# A nanobody against a Segatella RHS repeat protein

The surface this nanobody covers on its target, an RHS repeat protein from Segatella, is made of short helices and neighboring loops, where aromatic and aliphatic side chains lie among polar and charged ones. Every structure and binding effect described here comes from computation, not measurement.

Target sequence: MIFCKRHIEYKGKDGVPVTLLWSYNYQCPVMKIVGATYNEMKSLSSYVALLGGRNYLPKSILQSIYDIVRNRACQTTAYVYGDRLNLSSVIEPNGYETRYSYDSEGRLESVEDYLGVLHEYSYNFKRK

Starting nanobody: QVQLVETGGGLVQPGGSLKLSCAASGSVSSLGFMGWYRQAPGKQRELVATMDDGETIISEDSVKGRFTISRDNAKNTVYLQMNSLKPEDTAVYYCNANERSPRDREYWGQGTQVTVSS

The two are predicted to dock like this:
Amino acid sequence: MIFCKRHIEYKGKDGVPVTLLWSYNYQCPVMKIVGATYNEMKSLSSYVALLGGRNYLPKSILQSIYDIVRNRACQTTAYVYGDRLNLSSVIEPNGYETRYSYDSEGRLESVEDYLGVLHEYSYNFKRK
Amino acid sequence: QVQLVETGGGLVQPGGSLKLSCAASGSVSSLGFMGWYRQAPGKQRELVATMDDGETIISEDSVKGRFTISRDNAKNTVYLQMNSLKPEDTAVYYCNANERSPRDREYWGQGTQVTVSS
Repeated sequence: MIFCKRHIEYKGKDGVPVTLLWSYNYQCPVMKIVGATYNEMKSLSSYVALLGGRNYLPKSILQSIYDIVRNRACQTTAYVYGDRLNLSSVIEPNGYETRYSYDSEGRLESVEDYLGVLHEYSYNFKRK
Repeated sequence: QVQLVETGGGLVQPGGSLKLSCAASGSVSSLGFMGWYRQAPGKQRELVATMDDGETIISEDSVKGRFTISRDNAKNTVYLQMNSLKPEDTAVYYCNANERSPRDREYWGQGTQVTVSS
């Protein structure tokens, strides 16, 4: 767990900045941006500075930030979390959303995108 | 379940004003942000302004100074005062609300048309 007042920022292979934005009291990354620094993200949306300390992040607000950022020729990925802070969906840099569904025991049940179901998982005591 | 009902849309001349209202009913005690999105013909829905049950406001730069969001938590109602309206503000305005907990439940109204035309 990181008690940092800020994002994680580092340089990628070609010196390109990579920024991770956090929320849920700094427990969960909610956005990965390749091609922009944290300060550039704050210039694009003033809500960025408030994300880390929030204990919830509405998908519609995350989507709004994503839409602003992706137009800067950045690779931007957004991560949406459900009730148990399990990953509920990912909005890929191309704008498509992959959704993850879980059974009542928290196990991954299906993965689907805008084209339909990519994977389904069945659980019994044996593999299948 | 939460139901959202928008009122206050209409036709107005450029430079005019409108006030939108959105009342929430149902299981409203868990609501966090309430606010407004708009969708113009042929465009994607975009955030206009939203406000949590405290005092945190998020609003689009193009409407800052012209639109004011406010909220009556006792009535579970959010308002959008729209001044200095421009033809580019023409859109269907949707009320949106979300639950405070780490859930992905969001609610949307049916929308109210705002048309700014001479």

Numbering runs sequentially along each chain, without an antibody scheme. Mutations are always in the binder, and each variant is compared with the parent sequence, the best design so far.

## CDR3 and the aromatic contact in CDR1

N96Q with E99Y makes predicted binding weaker. In the parent, these CDR3 residues only graze the target's Ser60 and Tyr56, respectively. Both replacements are larger and may be hard to accommodate, but the variant has no reliable modelled pose to confirm this.

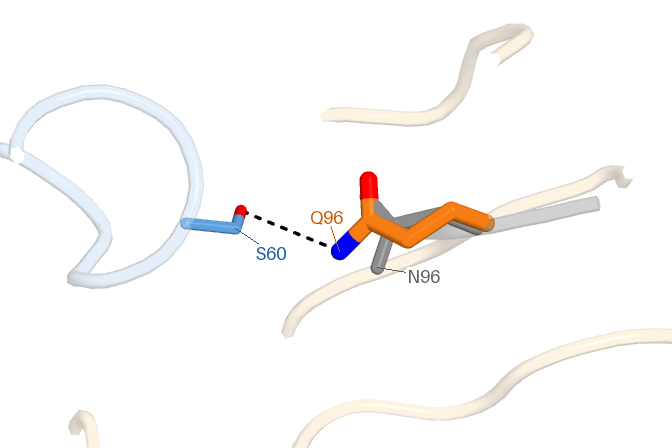
N96Q beside the target's Ser60, with the old side chain gray, the new one orange and target residues blue. Dashes in these pictures mark polar contacts in a single prediction; the description keeps to bonds found in a majority of the models.

The combination G32A, F33Y, D52T and R103G, placed in the parent sequence, shifts predicted binding unfavorably. In CDR1, Gly32 brushes the target's Tyr56, while Phe33 rests against its Tyr47, Tyr56, Pro58 and Ile61. Asp52 in CDR2 and Arg103 in CDR3 form salt bridges with the target's Arg54 and Asp83. The variant removes both charges and adds a hydroxyl to the ring, but its pose is uncertain and no single cause stands out.

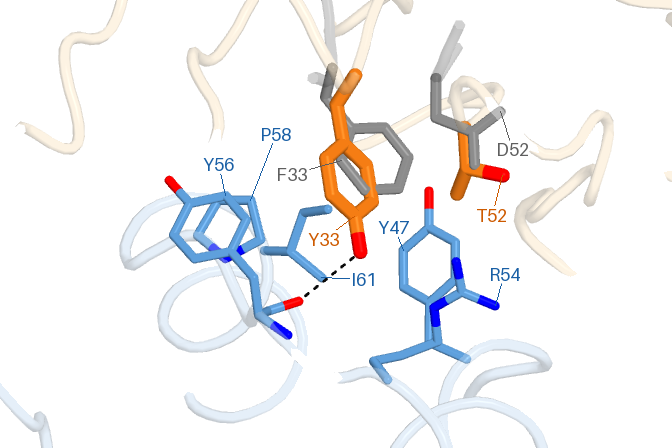
F33Y and D52T with the target's Tyr47, Arg54, Tyr56, Pro58 and Ile61.

Set against the parent, the variant carrying F33L, R100M, R103S and E106D has inferior computed binding. It gives up the Phe33 ring and two CDR3 arginines, one near the target's Tyr56 and one paired with its Asp83. It also shortens CDR3's Glu106, which hydrogen-bonds to the target's Ser60 and Lys59 backbone. No dependable pose shows which change matters.

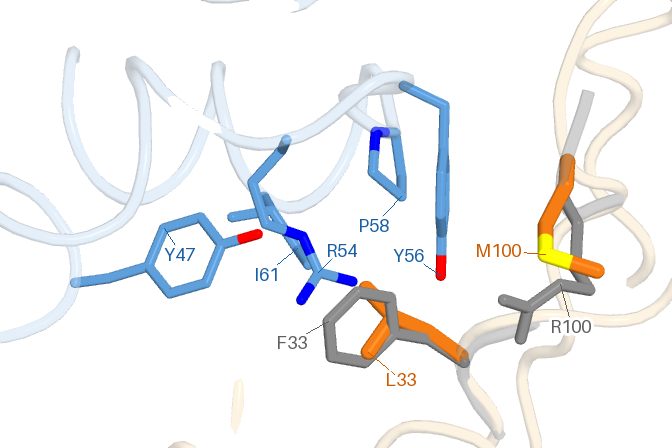
F33L and R100M, laid onto the parent's pose, near the target's Tyr47, Tyr56, Pro58 and Ile61.

One would expect the variant with F33M, D52E, N96D and N98Q to bind more weakly than the parent. The binder's Phe33 and CDR3 residue Asn98 both lie against the target's Pro58, and a flexible methionine and longer glutamine may fit it less well. The variant also lengthens the acid facing the target's Arg54 and adds one near its Ser60, and it cannot be placed with confidence.

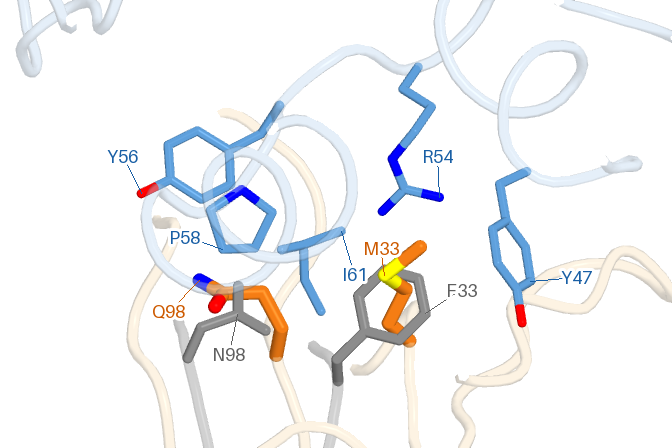
F33M and N98Q around the target's Tyr56, Pro58 and Ile61.

## CDR2 and CDR3 on the helices and loops

With D52N, I58V, R100Q and S101N, predicted affinity goes down. CDR2 loses its charge opposite the target's Arg54 and some bulk against its Tyr47 and Ile61. The two CDR3 positions have only glancing contact with the target's Tyr56. The new pose is too uncertain to separate these effects.

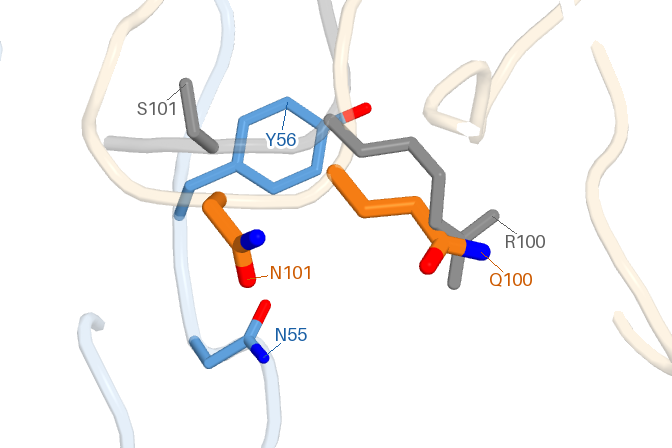
S101N and R100Q near the target's Asn55 and Tyr56.

The set F33H, T56S, I58L and N96G impairs modelled binding. Histidine brings a more polar ring to the hydrophobic patch under the binder's Phe33, and leucine reshapes the neighboring CDR2 contact. The binder's Thr56 and Asn96 hardly engage the target to begin with. Added polarity is a plausible cause, though no trustworthy pose supports it.

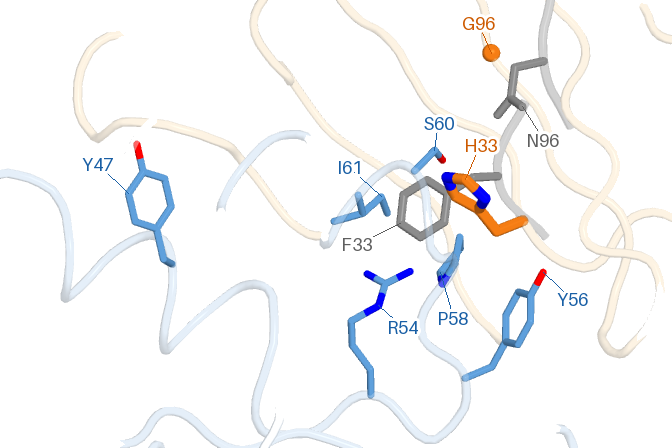
F33H and N96G with the target's Tyr56, Pro58, Ser60 and Ile61.

I58L with D104T makes predicted binding stronger. Leu58 in CDR2 keeps the target's Tyr47 and trades its Ile61 for Leu50. In CDR3, Asp104 sat at the fringe of the target's Asp83, whereas Thr104 nestles against its Leu57 and Pro58. The binder's Thr56 also gains the target's Leu50, while Phe33 leaves the target's Tyr47. Better packing and relief of an acid-to-acid repulsion could both contribute. The two mutations enter the parent sequence.

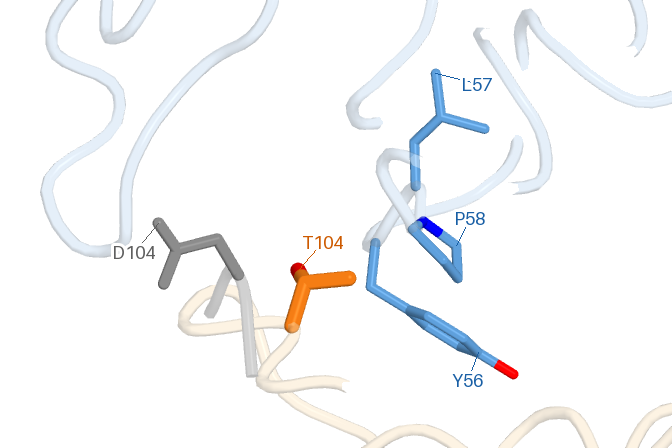
D104T by the target's Tyr56, Leu57 and Pro58, with the old binder laid onto the new pose.

In this new parent, G32A, R100V, P102F and E106T shift predicted binding very unfavorably. The binder's Arg100 now leans on the target's Tyr56, with Gly32 and Pro102 close by. Threonine is probably too short to keep Glu106's hydrogen bonds to the target's Lys59 and Ser60, and replacing proline may loosen CDR3. Without a credible pose, both ideas remain inferences.

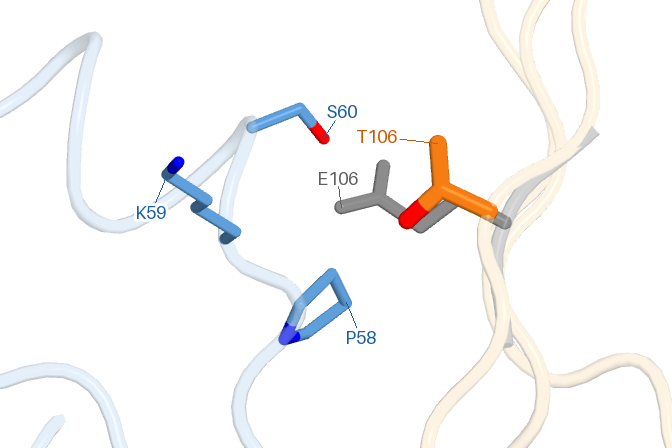
E106T, laid onto the parent's pose, beside the target's Pro58, Lys59 and Ser60.

## The binder's contacts around the target's Tyr56 and Pro58

F33Q alone is set against the parent, and its computed binding is far inferior. The binder's Phe33 here lies against the target's Arg54, Tyr56 and Pro58, and with glutamine no convincing pose emerges. This isolated change suggests that the site needs a broad, nonpolar face, which a flexible amide cannot offer.

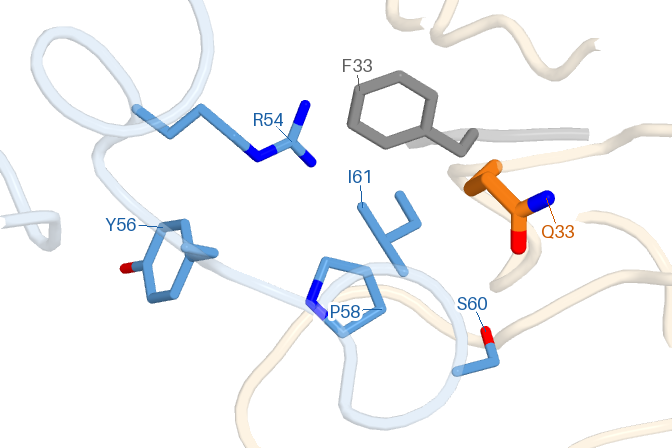
F33Q among the target's Arg54, Tyr56, Pro58, Ser60 and Ile61.

One would expect the G32F variant to bind much more weakly. The binder's Gly32 scarcely meets the target's Tyr56, so lost contacts explain little, and the variant's pose is unresolved. A large ring may crowd the interface, or CDR1 may need glycine's backbone freedom.

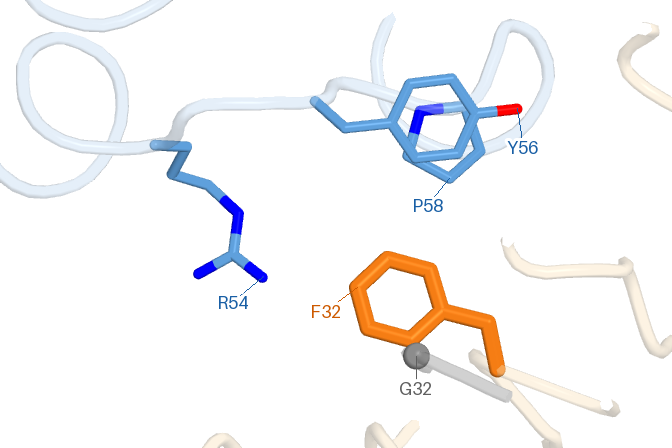
G32F near the target's Arg54, Tyr56 and Pro58.

With F33L and N98D, predicted affinity falls sharply. Both original residues rest on the target's Pro58. Leucine lacks the flat ring, and aspartate puts a charge against a nonpolar surface. Either could be costly, and no reliable pose distinguishes them.

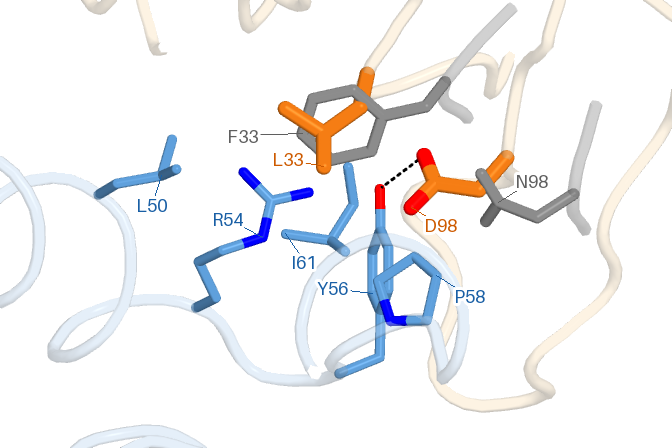
F33L and N98D with the target's Leu50, Tyr56, Pro58 and Ile61.

D52T on its own improves modelled binding. The salt bridge to the target's Arg54 disappears, and Thr52 only skims that residue and the target's Tyr56, while the binder's Pro102 gains contact with the target's Asp83. The contacts do not fully explain the gain, although burying an aspartate may cost more than its bridge repays. This mutation, earlier part of a losing combination, joins the parent.

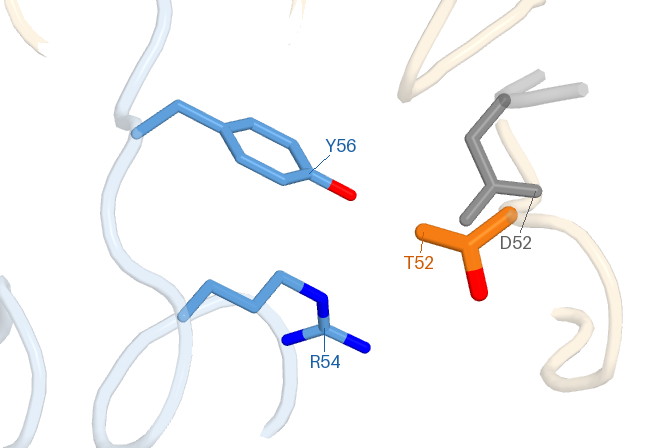
D52T beside the target's Arg54 and Tyr56.

## The CDR3 tip and the edge of CDR2

T104G with E106D leaves predicted binding about the same. Glycine gives up Thr104's packing on the target's Tyr56 and Leu57 and its hydrogen bond to the Leu57 backbone. Asp106 holds the target's Ser60 but loses its Lys59 and Pro58. In apparent compensation, the binder's Ser101 hydrogen-bonds to the target's Asp83, Pro102 pairs backbone to backbone with its Leu57, and Arg103 reaches its Gly82. The parent is kept.

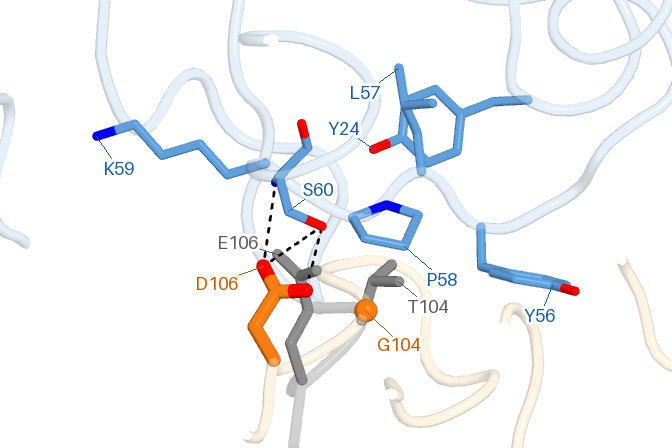
E106D and T104G along the target's Tyr56, Leu57, Pro58, Lys59 and Ser60.

G32F and P102R, placed in the parent, shift predicted binding very unfavorably. The binder's Pro102 sits against the target's Asp83 and makes a backbone hydrogen bond to its Tyr24. Arginine might seem suited to the nearby acid, but no firm pose results. Since G32F was already very damaging alone, arginine's own effect is unknown.

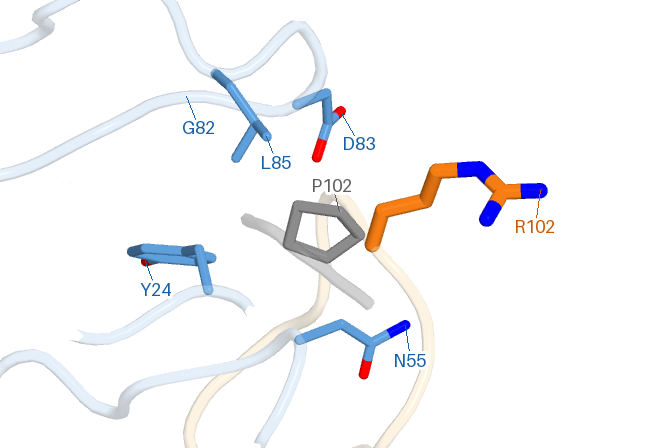
P102R, laid onto the parent's pose, near the target's Tyr24, Gly82 and Asp83.

The variant with G54D, T56L, E99V and T104G is set against the parent, and its computed binding is superior. Two CDR2 positions without steady contacts become engaged: Asp54 forms a salt bridge with the target's Arg54, and Leu56 meets its Leu50. The binder's Leu58 also reaches the target's Ile65. Val99 has no lasting contact, and the framework's Tyr37 loses a hydrogen bond to the target's Ser60.

Gly104 again sheds threonine's contacts, and the hydrogen bonds from Ser101 and Pro102 to the target's Asp83 and Leu57 reappear, suggesting that glycine lets CDR3 resettle. The gain cannot be assigned to one mutation, and all four are carried forward.

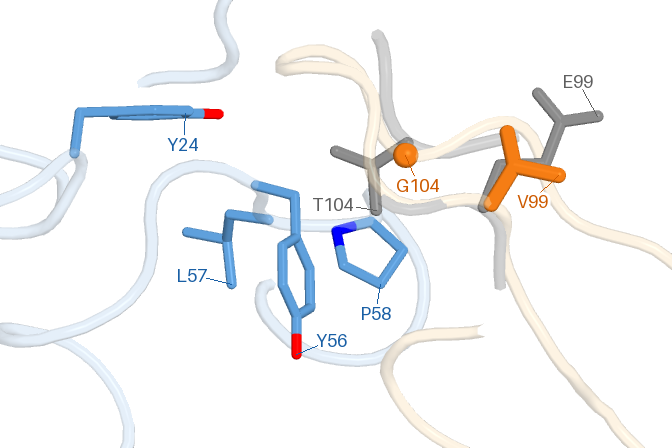
T104G and E99V near the target's Tyr24, Tyr56, Leu57 and Pro58.

One would expect the variant with D54S, L56T, N98G and G104Y to bind far more weakly than this parent. It gives up contacts with the target's Arg54, Leu50 and Pro58, and the nanobody adopts a different pose, with Tyr104 against the target's Val69 and Thr56 grazing its Ser64 and Asp67. Lost anchors and new bulk in CDR3 may together displace it.

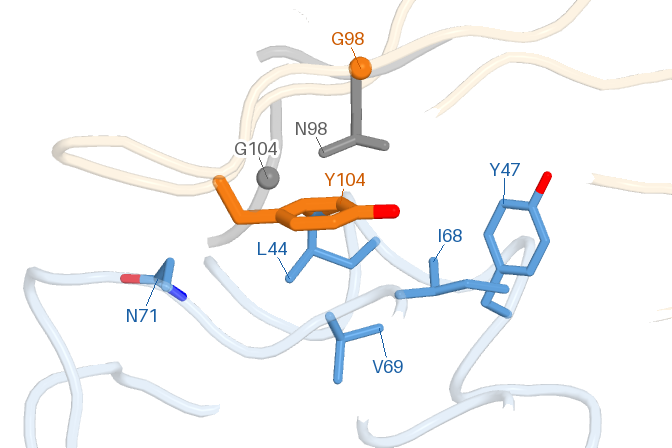
G104Y and N98G with the target's Ile68, Val69 and Asn71, the old binder laid onto the new pose.

With F33Y, L56I, N98Y and S101Q, predicted affinity drops steeply. The pose changes here too. Ile56 still meets the target's Leu50, but Tyr33 and Tyr98 leave its Pro58 for Asp67, hydrogen-bonding to its Asn71 and Arg70, respectively. Gln101 loses the bond to the target's Asp83. The larger side chains may not fit the original site, and their new contacts do not appear to compensate.

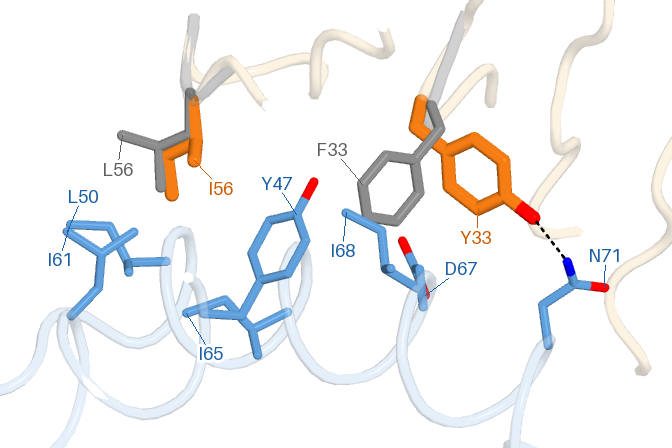
F33Y and L56I with the target's Leu50, Ile65, Asp67, Ile68 and Asn71, the old binder laid onto the new pose.

## What this target wants from a binder

The best design differs from the start by D52T, G54D, T56L, I58L, E99V and D104G. Its predicted binding is far better, and its interface is modelled with confidence.

Final nanobody: QVQLVETGGGLVQPGGSLKLSCAASGSVSSLGFMGWYRQAPGKQRELVATMTDDELILSEDSVKGRFTISRDNAKNTVYLQMNSLKPEDTAVYYCNANVRSPRGREYWGQGTQVTVSS

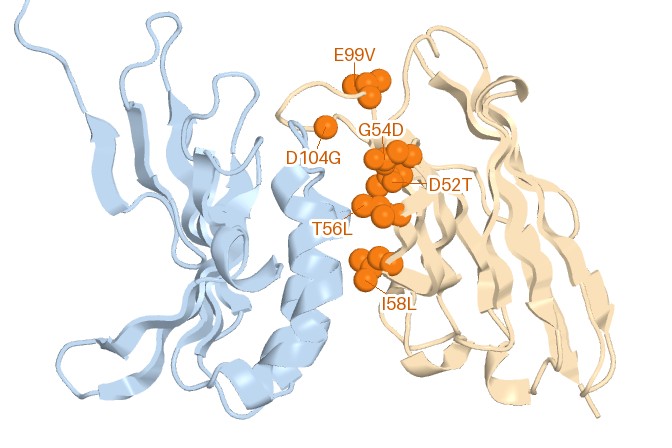
The final complex, target pale blue and binder pale orange, with side chains that differ from the start as orange spheres.

The predictions favor a nonpolar center: the binder's Phe33 over the target's Leu50, Tyr56, Pro58 and Ile61, with Leu56 and Leu58 extending the cover across the target's Tyr47, Leu50 and Ile65. Opposite the target's Arg54, they favor a small neutral threonine at binder position 52 and an acid at 54.

In CDR3, the favored design keeps Asn98 on the target's Pro58 and Arg100 on its Tyr56. Ser101, Pro102 and Arg103 engage the target's Asp83, with Pro102 also bonding to the backbone of its Leu57, and a small, uncharged residue suits position 104. An acid at 106 holds the target's Ser60, helped by the framework's Tyr37 and Trp108.

The predictions argue most clearly against bulk at binder position 32 and a polar amide at 33. Every variant replacing Phe33, Asn98 or Pro102 fares worse, though most carry other mutations too, so these residues are best kept until single changes show otherwise.